# Designing a minibinder against a TetR-family regulator

The target is a putative TetR-family transcriptional regulator from Actinomycetes.

Target sequence: MTDTTRRPATRDKERTRQAVIAATERLVQERGMRFSIADVAAAAEISKGGVLYHFTNRDALLVAVVEHAIARFHSEVMRHTDITENRAGKLLRGYVRALCGGSDEAVQVFAPFTHWAGIEEIPEIAELLRADAAWWRTALLDDGLPAARTHSVRFAAEGVAAAITTEIAYITADDLALTRAALLELAEPDPA

Starting binder sequence: SEEEEERLRDLRILLFLIKKAMKFGSPSFMNIFIRAFMVNVDDEEVIEKLEKALESGDKDDYAIAIEALEEYIDDFEDEIDDDDDD

A model of the two together, with the target as the first chain:
Amino acid sequence: MTDTTRRPATRDKERTRQAVIAATERLVQERGMRFSIADVAAAAEISKGGVLYHFTNRDALLVAVVEHAIARFHSEVMRHTDITENRAGKLLRGYVRALCGGSDEAVQVFAPFTHWAGIEEIPEIAELLRADAAWWRTALLDDGLPAARTHSVRFAAEGVAAAITTEIAYITADDLALTRAALLELAEPDPA
Amino acid sequence: SEEEEERLRDLRILLFLIKKAMKFGSPSFMNIFIRAFMVNVDDEEVIEKLEKALESGDKDDYAIAIEALEEYIDDFEDEIDDDDDD
């Protein structure tokens, strides 16, 4: 894919970088970790040299894919968060909404054991995933609810997302709706 | 327009995430969200400030970048309001 318009060179460079990331993400979803730089180049419709211009090697590309997935997950949670409310638990409620049936995208990105199996063997990615988990821990504990309740609701919502993607724990639309409602209620501040 | 309102909302979400990453002292997460924002920016001066922050990792350069993003969003919001008048 080549630049087809007179645009700032920096903006075109970043758009190409993102297109390579998106093509790689699709390949990972289809084939798991079994792909080459040549496969990415073909899927992104650019040369191998074009891919390597943006990413020194396959691991560097996978780090960028994980960074992109992290950004998308954070954005999806925020789309389900009412940032205008001043009540404790607002971020946790957005987290529940996104993971418990509100966002197919958030569920797909969140479930690394089912769609991203083996990617954490790359040390930089293991560190990124640990840092993201720590980020969410900090953000959710800063959300005004008691720590034990926050952890309980967080881990339950994460379990629901895993159940949706793994099919090990069959979950119906009605089960999902009941569970989401129960978790949202637990994510409310106590009555005054 | 509806597309412009959606874009404004997306930009606000990304700026919020950048500021939260700064509060948590997380430069790698700031860079992740700055790159996501950069795809949506068409102002060369703003892009140059974002690139400088990504390259340096300097706290002062991040602060300059955040201020530029705030101004970009304010300008974009003003453009939507002007277009929607009458």

All structures and binding outcomes here are computed predictions, not measurements.

## 1. F29->V + E51->L

The thing to know about F29->V + E51->L is that it weakens the predicted interaction. In the binder's second helix, F29 lies against target A131, D132 and W135, and the shorter valine loses D132. In the third helix, L51 only grazes target T10, which glutamate rested against. Either mutation could be responsible. The starting design remains the reference, the best design so far.

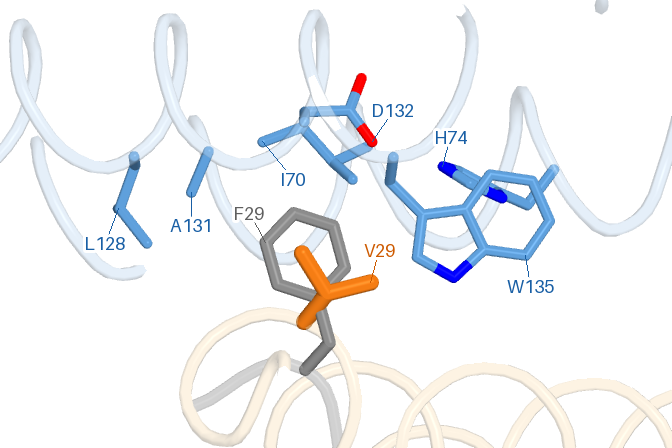
F29->V near target A131, D132 and W135, with the old side chain gray, the new one orange and target residues blue. The close-ups each come from a single predicted structure, whose polar contacts are dashed; only those that persist from model to model count as bonds in the text.

## 2. I32->V

As a variant of the reference, I32->V is predicted to be a weaker binder. Valine, a methyl group smaller, still meets target E67 and A71 from the second helix. Elsewhere, binder I13 leaves target S75, and binder V39 trades target Q18 for E14, suggesting a less favorable fit. Isoleucine stays.

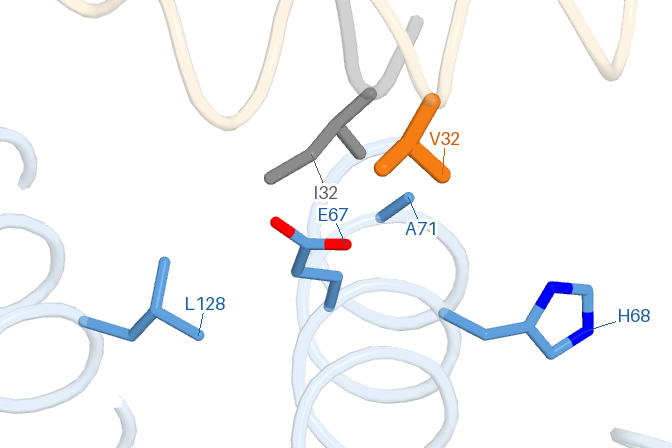
I32->V beside target E67 and A71.

## 3. F16->Q

Put simply, F16->Q makes this binder stick more tightly in the model. The first-helix phenylalanine leans on target M78, which glutamine hardly reaches, so contacts do not explain the gain. A polar side chain may simply suit this position better. The variant becomes the reference.

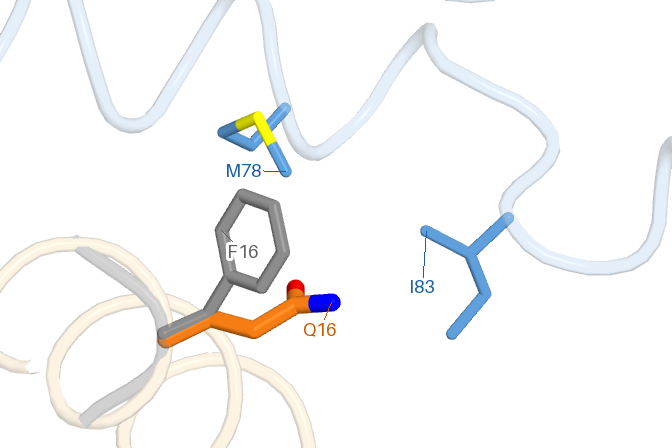
F16->Q near target M78 and I83.

## 4. F29->M + R35->L

The predicted grip of the F29->M + R35->L variant loosens sharply. No reliable bound arrangement emerges, so new contacts cannot be described. The pair removes the ring lying against target W135 and the binder arginine that forms a salt bridge with target E14. This variant alone cannot separate their effects, and it is dropped.

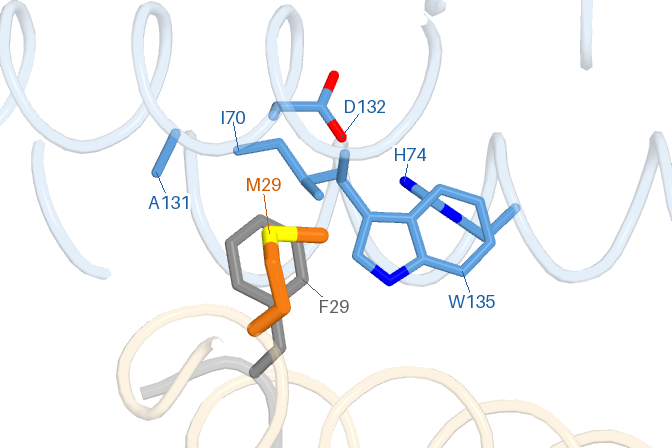
F29->M with target I70, H74, A131, D132 and W135.

## 5. F29->M

When you put F29->M alone into the binder, predicted affinity rises. Methionine keeps target A131, D132 and W135 and also reaches H74, probably because its flexible chain follows the surface better than a rigid ring. Binder L17 gains target W135, I32 gains target I70, and K23 forms a salt bridge with target D142. This becomes the reference, and it implicates R35->L in the previous loss.

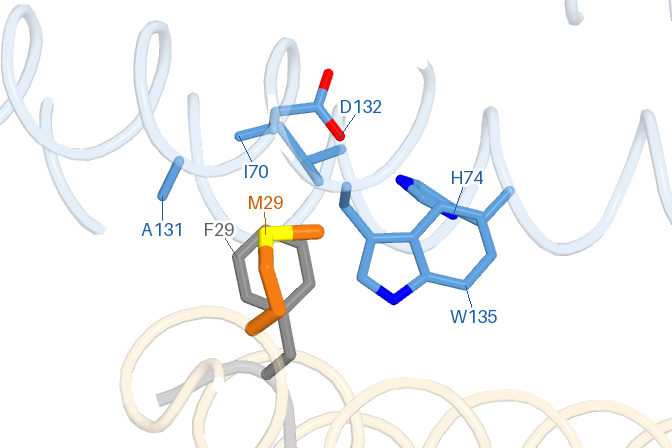
F29->M among target H74, A131, D132 and W135.

## 6. M29->W

The thing to know about M29->W is that it greatly weakens the predicted interaction. Tryptophan touches target I70 and L128 and hydrogen-bonds to D132, but gives up H74 and W135. Binder L17 also loses target W135. The bulky indole apparently cannot settle where methionine does, so M29 stays.

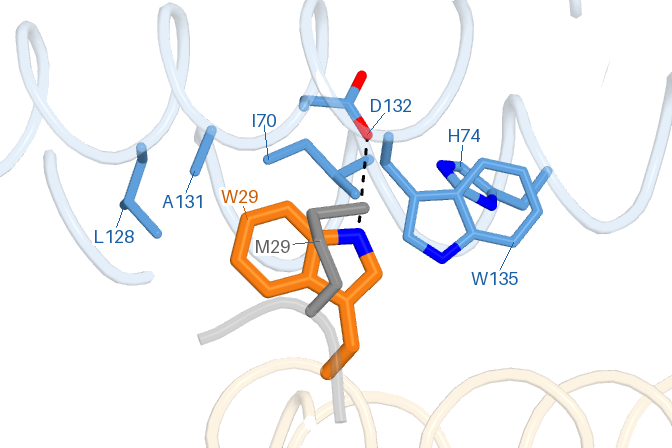
M29->W among target I70, H74, L128, D132 and W135.

## 7. D43->Y

As a variant of the reference, D43->Y is a weaker predicted binder. Neither side chain in this binder loop makes lasting contact with the target. Elsewhere, a salt bridge from binder E6 to target R79 appears, while that from binder K23 to target D142 disappears. The cause is unclear, and aspartate stays.

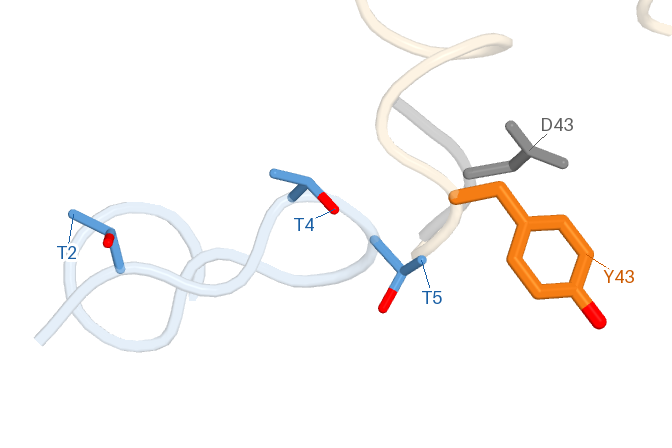
D43->Y with target T2, T4 and T5.

## 8. M29->L

Put simply, M29->L makes this binder stick less tightly in the model. Leucine retains only target W135, losing H74, A131 and D132, and binder L17 again parts from W135. Since leucine is also hydrophobic, methionine's advantage probably lies in its longer, unbranched shape. The reference is unchanged.

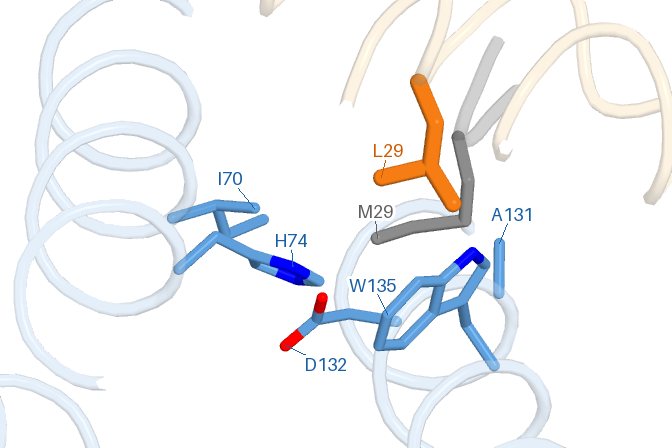
M29->L near target H74, A131, D132 and W135.

## 9. D42->Y

The predicted grip of the D42->Y variant neither tightens nor loosens appreciably. The loop aspartate has no stable partner on the target, and tyrosine merely brushes target R7 and R11. Such glancing contact seems to add little, and the mutation is not kept.

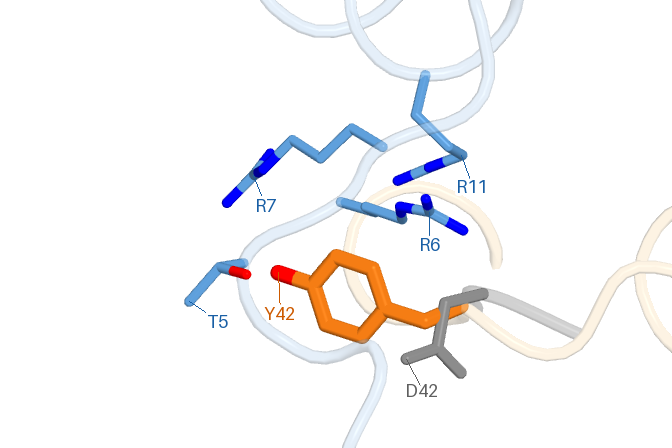
D42->Y near target R7 and R11.

## 10. K20->W

When you put K20->W into the binder, predicted affinity falls steeply. The first-helix lysine rests against target W135. Tryptophan keeps that contact and adds target M78 and L91, so lost contacts are not the explanation. It may crowd the site, or lysine's charge may matter. K20 stays.

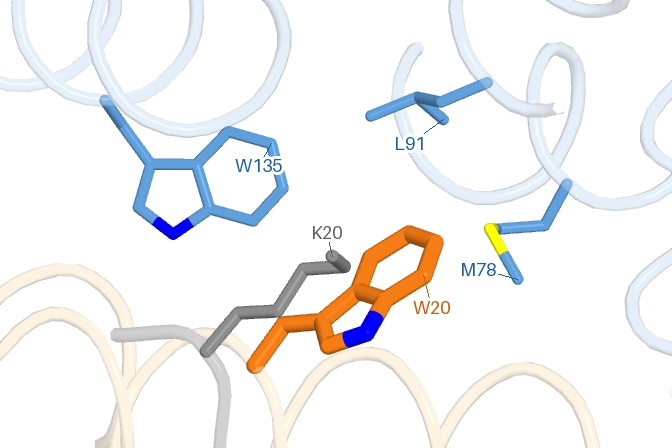
K20->W beside target M78, L91 and W135.

## 11. S26->N + I32->V

The thing to know about S26->N + I32->V is that it strengthens the predicted interaction. In the loop between the binder's first two helices, serine has no steady partner, whereas asparagine hydrogen-bonds to the backbone of target A131. V32 keeps target E67 but releases A71 and I70, and binder M29 takes up I70.

The new hydrogen bond is a plausible contributor, since I32->V alone was unfavorable. That was in an earlier reference, however, and S26->N is not tested alone. Both mutations enter the reference.

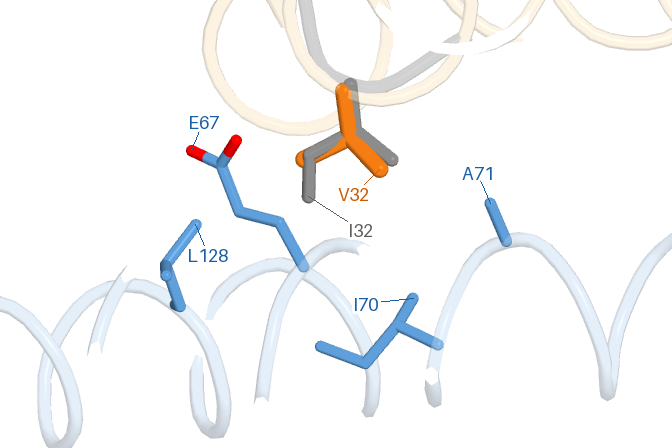
I32->V near target E67, I70 and A71.

## 12. R35->N + E51->N

As a variant of the reference, R35->N + E51->N is predicted to be a far weaker binder. Binder R35 now forms its salt bridge with target E67, while the short, neutral N35 only rests against target E14. N51 skims target T10, where glutamate had no steady contact. The binder shifts, losing the N26 hydrogen bond and the contact between M29 and target H74. Replacing arginine is the likelier cause, though it is not isolated. Neither mutation is kept.

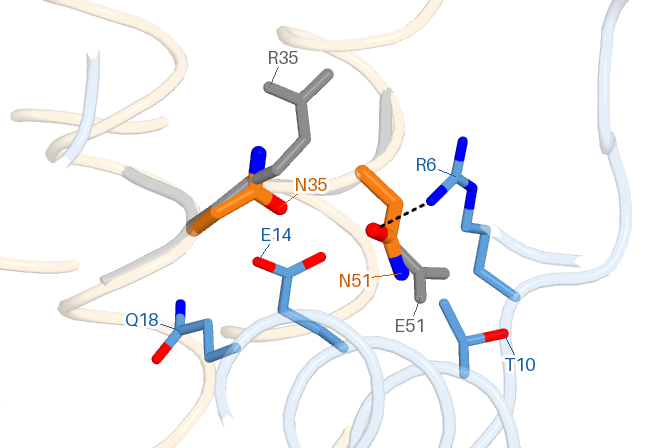
R35->N + E51->N near target T10, E14 and Q18, with the old binder laid onto the new pose.

## 13. I47->L

Put simply, I47->L leaves this binder sticking about as before in the model. Leucine in the third helix meets target T10 and R11, where isoleucine had no lasting contact. The binder shifts, and its R35 leaves target E67 to approach the like-charged target R17. Gains and losses may cancel, and that particular salt bridge seems dispensable. The reference stands.

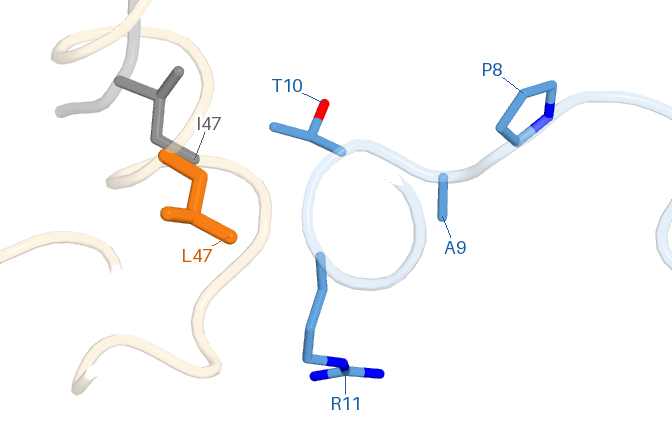
I47->L beside target T10 and R11.

## 14. F24->Q + V39->P

The predicted grip of the F24->Q + V39->P variant is essentially unchanged. In the binder's first helix, F24 covers target W135, T138 and A139. Glutamine loses A139 but hydrogen-bonds to the backbone of W135. P39 keeps valine's contacts with target E14 and Q18 but loses a backbone hydrogen bond to target R11, consistent with proline's lack of an amide hydrogen. The pair is not adopted.

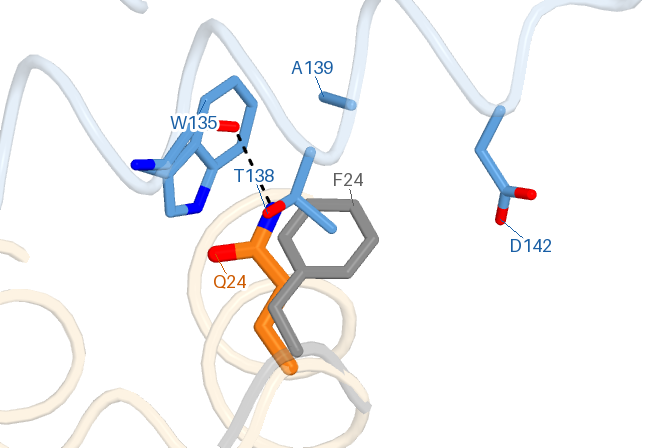
F24->Q against target W135, T138 and A139.

## 15. S28->K + V39->P

When you put S28->K + V39->P into the binder, predicted affinity holds. Early in the second helix, serine scarcely reaches target A131, whereas lysine lies against it and forms a salt bridge with target E127. P39 again loses the hydrogen bond to target R11. The effects may offset each other or both be small. Neither mutation is retained.

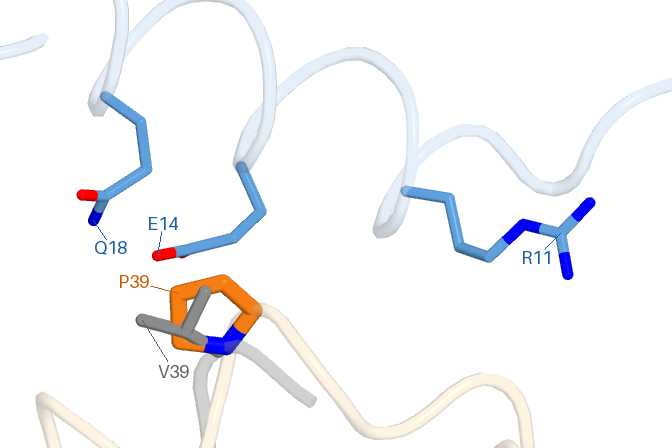
V39->P near target R11, E14 and Q18.

## 16. K20->M

The thing to know about K20->M is that it greatly weakens the predicted interaction. Like tryptophan, methionine adds target M78 and L91 to the W135 contact. The binder shifts, its L17 loses target W135, and its N26 loses the bond to target A131. Methionine is close to lysine in size, so bulk alone is an unlikely explanation. Lysine's charged tip may help keep the helix in register, and it stays.

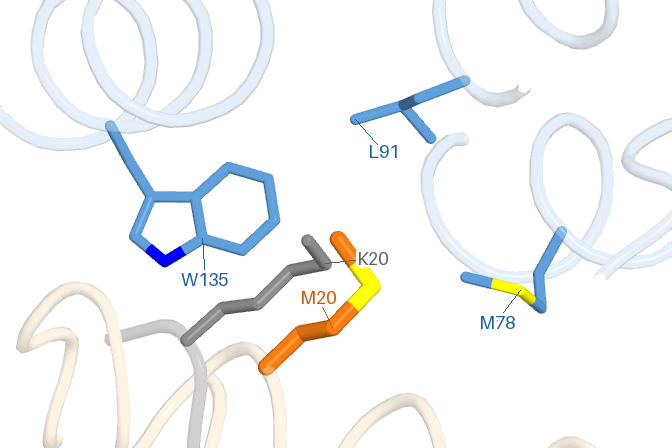
K20->M beside target M78, L91 and W135.

## 17. F24->Q

As a variant of the reference, F24->Q alone is predicted to be an about equally effective binder. Glutamine again contacts target W135 and T138 and bonds to the W135 backbone, perhaps compensating for losing A139 and the salt bridge between binder K23 and target D142. An aromatic ring appears optional here, but the reference keeps F24.

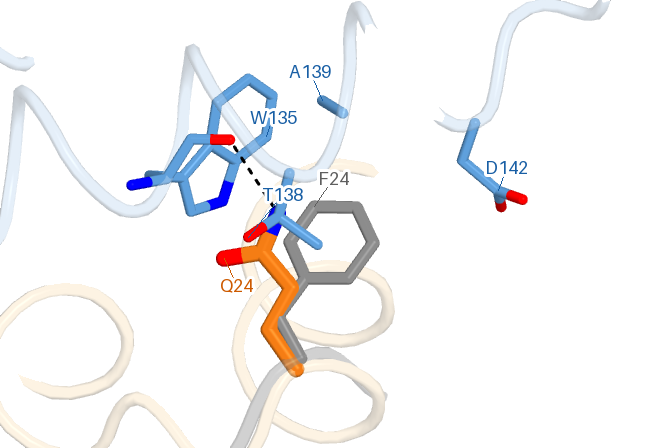
F24->Q near target W135, T138, A139 and D142.

## The final design

The best design is variant 11, carrying F16->Q + S26->N + F29->M + I32->V. Its modelled interface is confident, and it is predicted to bind far better than the starting design.

Final binder sequence: SEEEEERLRDLRILLQLIKKAMKFGNPSMMNVFIRAFMVNVDDEEVIEKLEKALESGDKDDYAIAIEALEEYIDDFEDEIDDDDDD

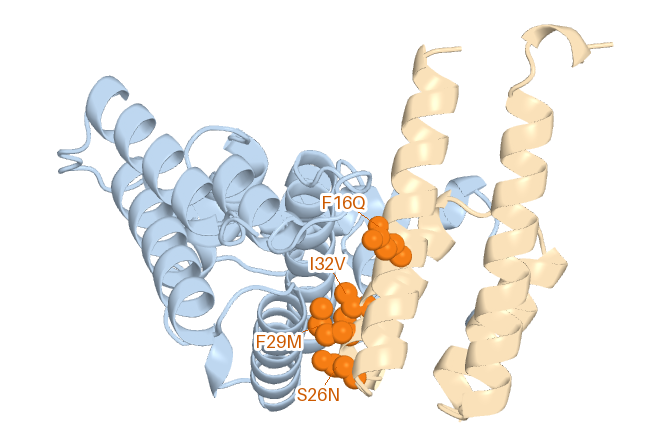
The final complex, with the target pale blue, the binder pale orange and side chains that differ from the start as orange spheres.

## What the target wants

The predictions favor a hydrophobic center built around target H74, M78 and W135, covered by binder I13, L17, M29 and F33. Position 29 does best with flexible methionine, ahead of phenylalanine, leucine or tryptophan. Alongside, they favor lysine at binder position 20, glutamine over phenylalanine at 16, and asparagine at 26, bonded to the target backbone, together with valine at 32. Position 24 accepts phenylalanine or glutamine.

At the edges, binder E6 and D10 pair with target R79, and binder K23 with target D142. Arginine appears preferred at binder position 35, near target E14 and E67, although its partner varies.

The predictions argue against hydrophobic replacements for binder K20, neutral replacements for R35 (tested only in pairs) and tyrosine at 43. Added contacts at binder positions 42 and 47 bring no predicted gain. Side chains that preserve the fit around target H74 and W135 tend to fare better than those that merely touch more of the target.